# Minibinder mutations against a Spirurina nucleoside diphosphate kinase-like domain

A leucine on a surface loop stands out at this site on the nucleoside diphosphate kinase-like domain-containing protein from Spirurina, flanked by arginines on one side and a nonpolar and aromatic patch on the other. The starting 78-residue minibinder met this surface with its first two helices and the loop between them. All structures and binding outcomes here were computed, not measured.

Target sequence: MLSLTFAMIKPEAVAVPYITKVIWDEILANNLEIVGAKRICMNREVAEKLYSVHERKFFYDRLIQHIISGPVIVMKLGCITGNAIERWRALMGPSKMLRTLQLQNSSSLRARFALSDTRNLVHGADSQQTANYELSLFAPYPKIHLQNMLPKMNRCVALSGQKRT

Starting binder: NEELIYNAVAFVKWLFKYAKEYKDDPDEDDEDFPEEISRLVNRFIKYLKKNFPDDKDLLSTIIKFILRVLEILIALGI

Structure prediction before any mutation:
């Protein structure tokens, strides 16, 4: 049975094709499958559902404003053996103490590319119950290639058979 | 070559944000900043060389520009 989790690439990473490509390649290199993905601009209502556990925290409005500020890539990740939630969270790295952890663990995505503890590149579910809920928020998850996730460029538009609205 | 320019501009914009967040972090040791930001730049340069091998003249110009930005960021500590 395929273990499944929800994953998201946040706006600061989606804006940079290099960082998006590294994240995508690292997921595949770490025995995770991208079952489906899409690039979306999240509205405030959905963002509030995603982050409802933080509703009463002082940083909540800042978090919501950040996540709706630009496109994100939402993903259904799977793995055949092991736990997708644990693998993705291990690859992401811890969400706090960023700069200390950069000195101790340079291999995780956050240690390499996160801007701060709050602008921390990626999101992942912390339990199967949370994963199932978060997956339901963004269904469906079409199977598409990385090239369709990157910001459009004149070169990509010139190859028009590869991009659909 | 439009894709190369886009990648370079996006990375440089991100690099300034990285530097600002690094310096604004109260737990951060400024002595590590030159090493960390140099690693990020070097990895990006390798990415550009791998993904844009046919744009050698423009690539060389962009790499020189990125290395100049790196020098400025280290000197200013932004």
């Amino acid at each position: 049975m395929l273990s499944l989790t929800f994953a998201m690439i946040k706006p600061e990473a989606v804006a940079v094709p290099y960082i998006t490509k590294v994240i995508w390649d690292e997921i595949l290199a770490n025995n995770l499958e991208i079952v489906g993905a899409k690039r979306i601009c999240m509205n405030r209502e959905v963002a509030e559902k995603l982050y409802s556990v933080h509703e009463r925290k002082f940083f909540y409005d800042r978090l919501i404003q950040h996540i709706i500020s630009g496109p994100v890539i939402v993903m259904k990740l799977g793995c055949i053996t092991g736990n997708a939630i644990e693998r993705w969270r291990a690859l992401m790295g811890p969400s706090k103490m960023l700069r200390t952890l950069q000195l101790q663990n340079s291999s995780s995505l956050r240690a390499r590319f996160a801007l701060s503890d709050t602008r921390n590149l990626v999101h992942g579910a912390d339990s199967q119950q949370t994963a199932n809920y978060e997956l339901s928020l963004f269904a469906p998850y079409p199977k598409i290639h990385l090239q369709n996730m990157l910001p459009k460029m004149n070169r990509c538009v010139a190859l028009s058979g590869q991009k659909r609205t | 070559n439009e894709e190369l320019i886009y990648n370079a501009v996006a990375f440089v914009k991100w690099l300034f944000k990285y530097a600002k967040e690094y310096k604004d972090d109260p737990d951060e040791d400024d002595e590590d900043f030159p090493e960390e930001i140099s690693r990020l730049v070097n990895r990006f340069i390798k990415y550009l060389k791998k993904n844009f091998p046919d744009d050698k003249d423009l690539l060389s110009t962009i790499i020189k520009f990125i290395l100049r930005v790196l020098e400025i960021l280290i000197a200013l500590g932004i």

Mutations always refer to the binder, and each trial was built on and compared with the best design so far.

## 1. F11M, D25E, R43Q, F44M

These four mutations ranked far worse than the start, leaving no reliable pose. Binder Phe11 and Phe44 had both rested on target Tyr18, while binder Asp25 touched target Arg99 and binder Arg43 lay near the like-charged target Arg112. Losing both rings may have outweighed any relief of charge repulsion.

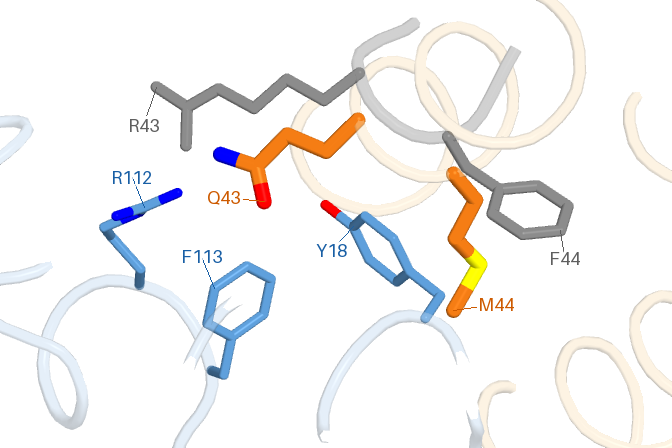
R43Q and F44M near target Tyr18, Arg112 and Phe113, with old side chains gray, new ones orange and target residues blue. The close-ups each come from a single predicted structure, whose polar contacts are dashed; a bond that most other predictions lack is treated as absent in the text.

## 2. E2S, N7V, W14V, E28A

This set was predicted to impair binding severely, and its placement was uncertain. Binder Trp14 in helix 1 had covered target Val16, Ile19, Phe113 and Leu115, a span probably beyond valine. However, the salt bridge from binder Glu28 to target Arg99 was also removed, so no single cause could be assigned.

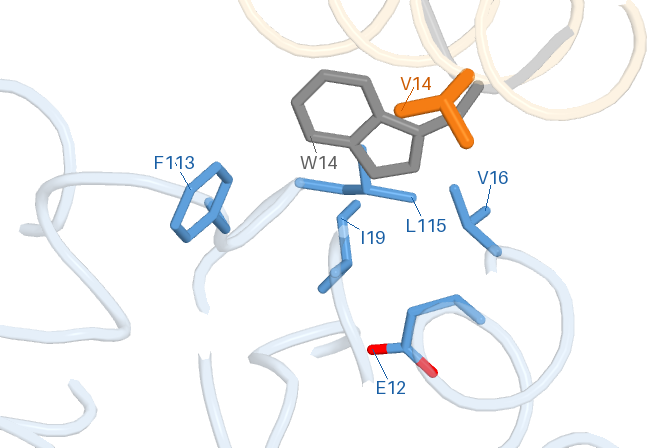
W14V, laid onto the earlier pose, near target Val16, Ile19, Phe113 and Leu115.

## 3. N7I, E21F, E28Y, Y47M

The variant ranked far worse. Binder Asn7, Glu21 and Glu28 had touched target Pro17, Leu115 and Arg99, respectively, and binder Tyr47 had lain against target Tyr18 and Lys21. Removing two acids beside an arginine-rich surface may have hurt, but no dependable pose emerged to show it.

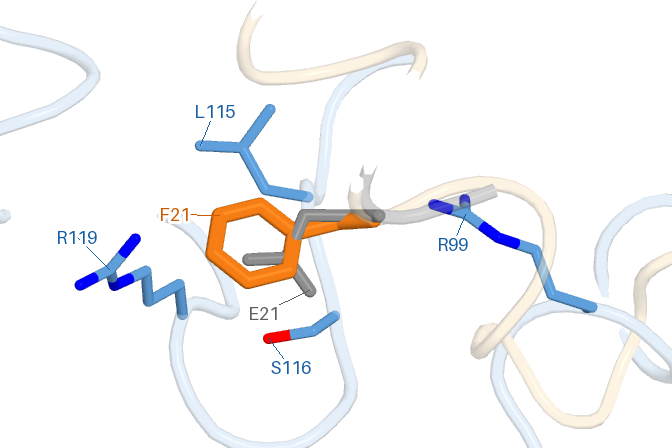
E21F, laid onto the earlier pose, near target Arg99, Leu115 and Arg119.

## 4. Y6F

Y6F ranked worse. Binder Tyr6, early in helix 1, had packed against target Pro17 and Met153. Phenylalanine lacks only the hydroxyl, yet the complex could no longer be modelled with confidence, a result the contacts did not explain.

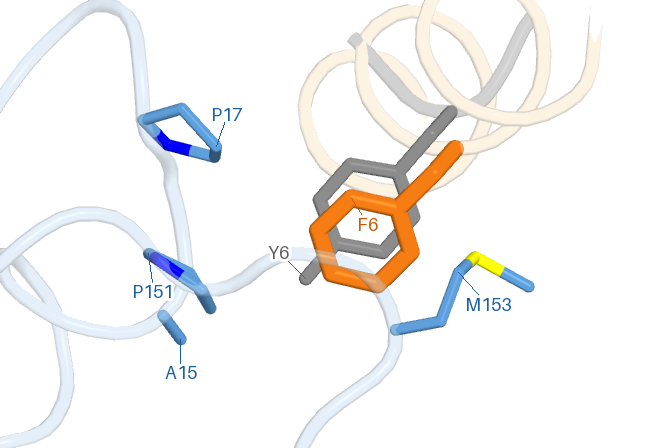
Y6F near target Pro17, Pro151 and Met153.

## 5. L40F

L40F was predicted to impair binding. Binder Leu40 in helix 2 had leaned on target Phe113. A rigid, larger ring may have crowded that spot, although the resulting pose was too uncertain to tell.

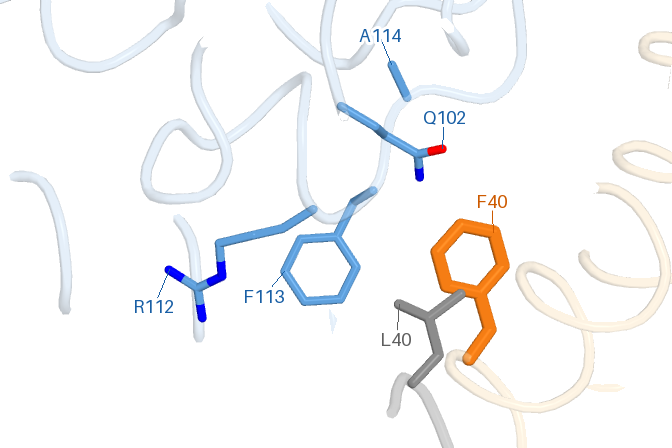
L40F near target Arg112, Phe113 and Ala114.

## 6. F11Y, E28W

This pair ranked better and was carried forward. Binder Tyr11 kept the contact with target Tyr18 and added target Val16. In the binder loop, Trp28 still lay against target Arg99, without the former salt bridge; an indole can suit arginine through cation–π interactions. Binder Ala10 and Leu40 lost their packing, and neither mutation could be credited alone.

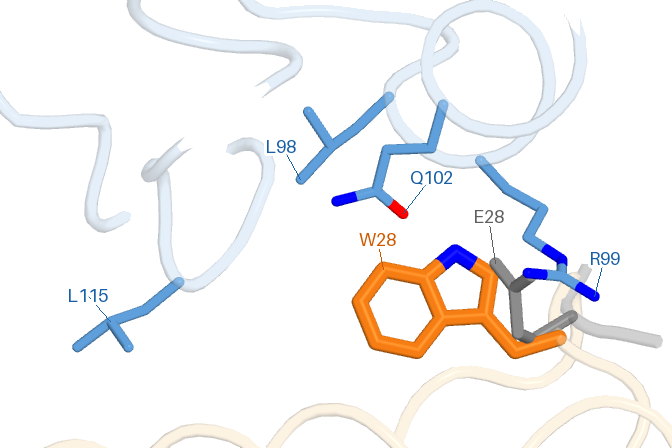
E28W near target Leu98, Arg99 and Gln102.

## 7. W28Q

W28Q ranked worse. Binder Gln28 formed a hydrogen bond to target Gln102 but gave up the packing on target Arg99. In this pose, a broad ring seemed more valuable than a small polar contact.

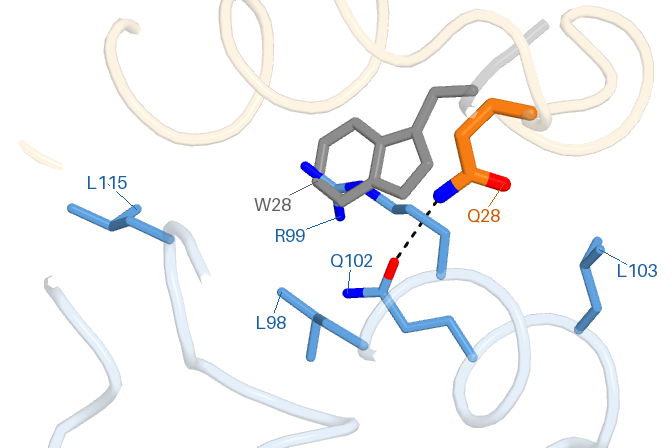
W28Q near target Arg99 and Gln102.

## 8. E21D, R43D

Together these were predicted to impair binding. Binder Asp21 preserved the salt bridge that Glu21 now made with target Arg119, but the shorter side chain no longer packed on target Leu115, nor did binder Lys17. Binder position 43 only grazed target Tyr18 with either residue. Reduced coverage of the leucine was a plausible cost.

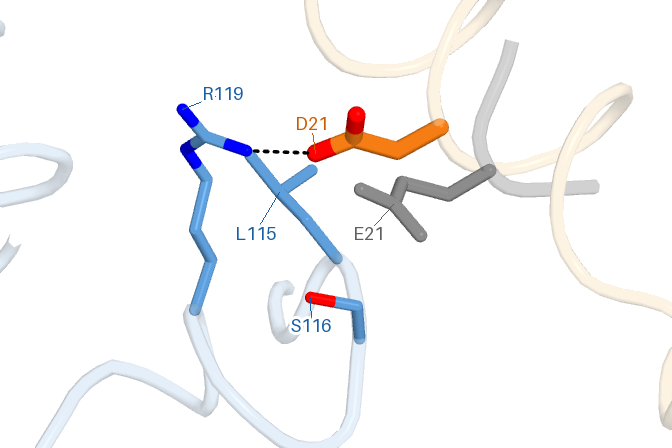
E21D near target Leu115, Ser116 and Arg119.

## 9. N7V, D32E

The two mutations ranked far worse, with no trustworthy pose. Binder Asn7 had touched target Pro17, whereas binder Asp32 had no stable target contact in the best design so far. Suspicion fell on valine, whose branching disfavors helices, but an effect on the binder loop could not be excluded.

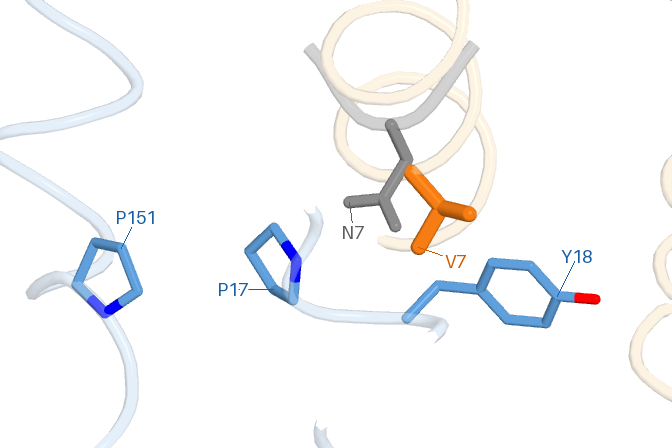
N7V near target Pro17, Tyr18 and Pro151.

## 10. W14Y

W14Y was predicted to improve binding greatly and was kept. Binder Tyr14 retained the packing on target Val16, Ile19 and Leu115, and traded packing on target Phe113 for a hydrogen bond to its backbone. Binder Tyr18 and Glu21 gained hydrogen bonds to target Gln102 and Ser116, respectively, though binder Tyr11 left target Val16. The slimmer ring probably let helix 1 settle where its polar groups found partners.

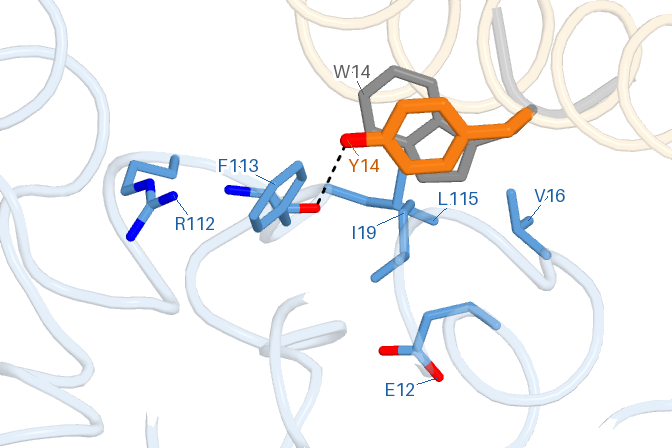
W14Y near target Val16, Ile19, Phe113 and Leu115.

## 11. Y14L, Y22H, D32E, G77F

This combination ranked far worse and could not be placed reliably. Leucine could not reproduce the hydrogen bond from binder Tyr14 to the target backbone. Binder Tyr22 and Asp32 had touched target Arg99 and Leu103, respectively, while binder Gly77 had no steady partner. Any of the changes could have contributed.

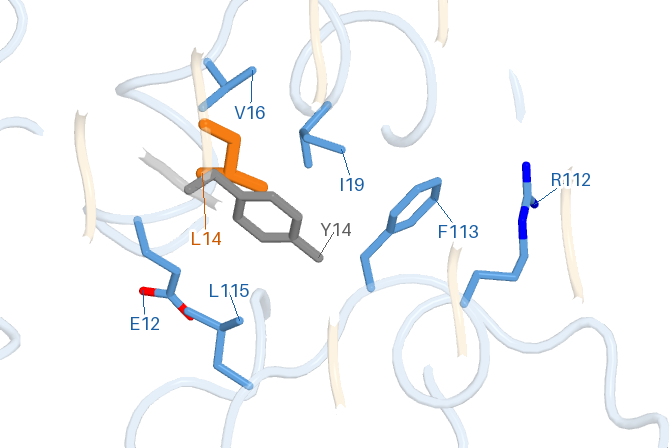
Y14L near target Val16, Ile19, Phe113 and Leu115.

## 12. E21M

A large predicted loss of binding followed E21M. Binder Met21 still touched target Leu115 but lost the packing and hydrogen bond with target Ser116. Binder Tyr14 slipped off target Val16, and binder Tyr18 off target Gln102 and Leu115. The carboxylate apparently helped to position this end of helix 1.

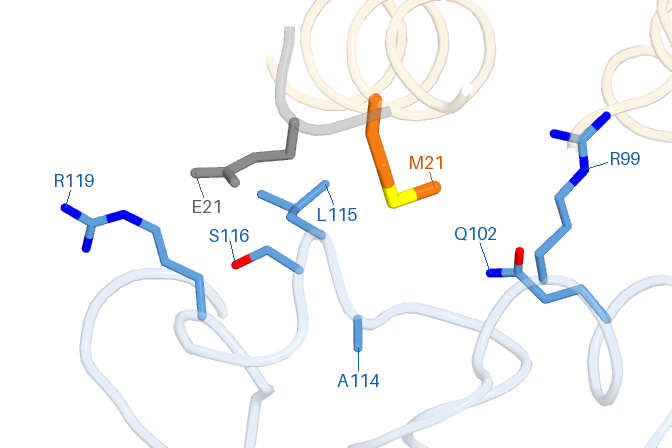
E21M near target Leu115, Ser116 and Arg119.

## 13. Y18Q, E36R

The pair ranked worse, and the pose shifted. Binder Gln18 exchanged a hydrogen bond to target Gln102 for bonds to the backbone of target Leu115, Ser116 and Arg119. In helix 2, binder position 36 moved from target Gln102 and Leu103 to Leu101 and Leu115. Binder Tyr14, Lys17 and Glu21 all lost target Leu115, which may have outweighed the new bonds.

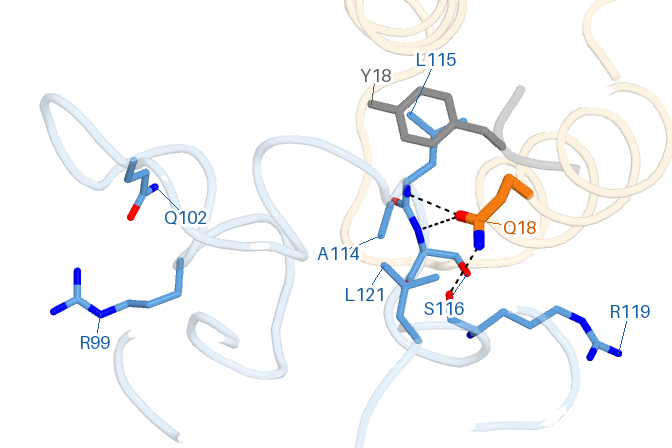
Y18Q near target Gln102, Leu115, Ser116 and Arg119.

## 14. Y6L, A10W, Y18Q, Y47W

These mutations ranked far worse, yielding no credible pose. Binder Ala10 had just brushed target Ala15, Val16 and Pro17, where tryptophan may not have fitted. Binder tyrosines 6, 18 and 47, which had packed on target Pro17, Leu115 and Tyr18, respectively, were replaced too, obscuring the cause.

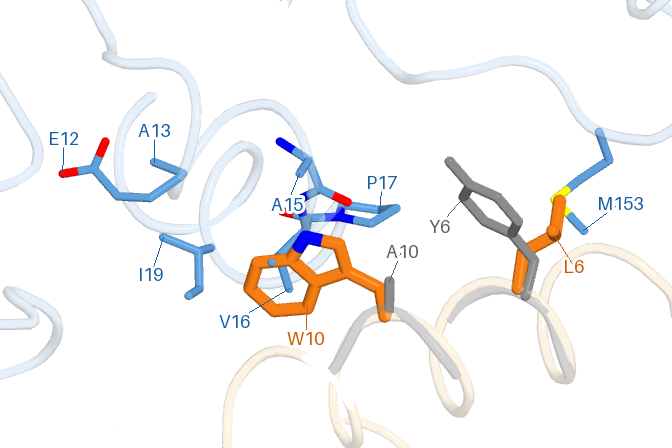
A10W and Y6L, laid onto the earlier pose, near target Val16, Pro17 and Met153.

## 15. E3D, A10I

Binding was predicted to be sharply impaired by this pair, and the pose became uncertain. Binder Glu3 had reached target Met153, which aspartate might miss. Enlarging binder Ala10 again accompanied a loss, suggesting little room beside target Val16 and Pro17, though it was never changed alone.

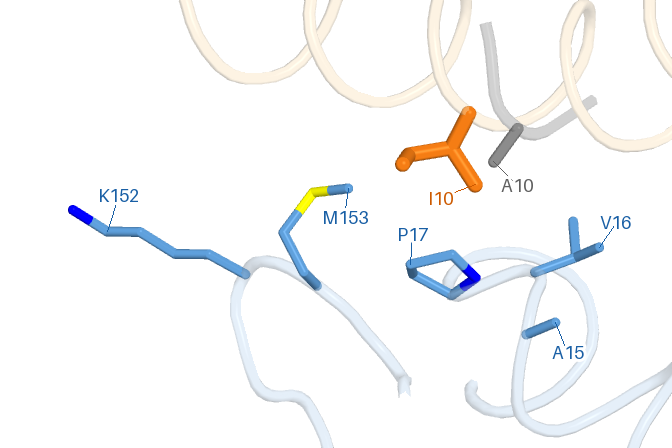
A10I near target Ala15, Val16 and Pro17.

## 16. Y14L, Y18Q, E21D, E36R

This set ranked better and became the best design so far. In a shifted pose, binder Leu14 packed on target Glu12 and Leu115, giving up the tyrosine's backbone bond. Binder Gln18 stayed on target Leu115 and hydrogen-bonded to target Arg119, with which binder Asp21 formed a salt bridge. Binder Arg36 bonded to the backbone of target Ala114 and Leu115, and binder Asn7 to that of target Tyr18. Binder Tyr22 and Asp32 left target Arg99 and Leu103.

Each mutation had appeared in a variant that ranked worse. Relative to trial 13, only Y14L and E21D were added, so one or both shorter side chains may have let the others fit.

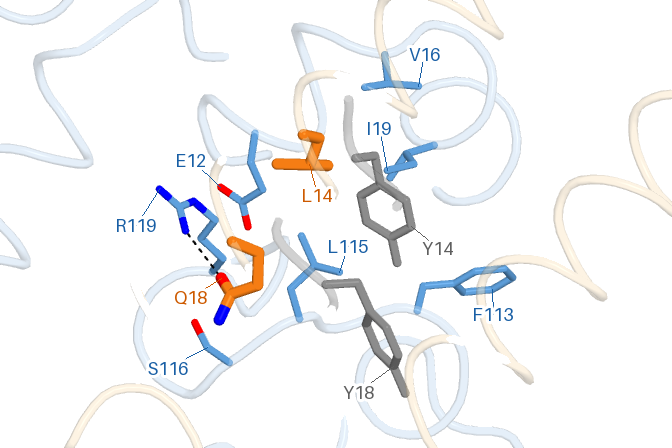
Y14L and Y18Q near target Glu12, Leu115 and Arg119.

## 17. Y6F

This time Y6F ranked about the same and was not adopted. Binder Phe6 packed on target Pro17, Pro151 and Met153 just as tyrosine had. Unlike in trial 4, the hydroxyl seemed dispensable, perhaps because the rest of the interface had changed.

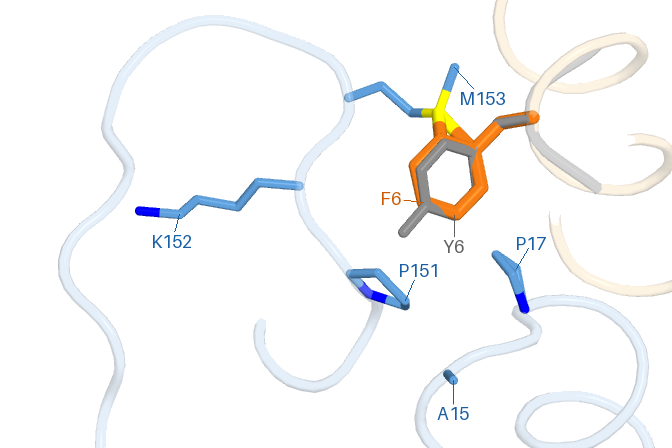
Y6F near target Pro17, Pro151 and Met153.

## The best design and what the target favors

The design from trial 16 was best overall, ranking far better than the start, with a confidently predicted interface. It carried F11Y, W14L, Y18Q, E21D, E28W and E36R.

Final binder: NEELIYNAVAYVKLLFKQAKDYKDDPDWDDEDFPERISRLVNRFIKYLKKNFPDDKDLLSTIIKFILRVLEILIALGI

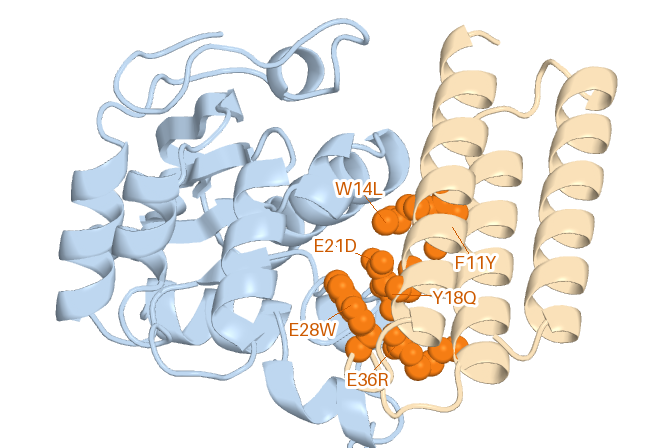
The final complex, with the target pale blue, the binder pale orange and side chains that differ from the start as orange spheres.

The predictions favored nonpolar coverage of target Leu115 combined with polar contacts along its loop. Binder position 14 did well as tyrosine, or as leucine when accompanied by Gln18, Asp21 and Arg36. Position 21 favored an acid facing target Ser116 or Arg119, while binder Arg36 supplied donors to the target backbone. Binder Trp28 offered a broad ring, finally resting on target Arg62, Ser116, Thr118 and Arg119.

Elsewhere, the favored designs kept a ring at binder position 6 against target Pro17 and Met153, aromatics at 11, 44 and 47 around target Tyr18, and leucine at 40 beside target Phe113. The predictions argued against methionine at 21, glutamine at 28 and phenylalanine at 40 and, less firmly, against bulk at 10 or branched nonpolar replacements for binder Asn7. Around the Leu115 loop, they favored choosing side chains as a set, since mutations that ranked worse in one combination ranked better in another.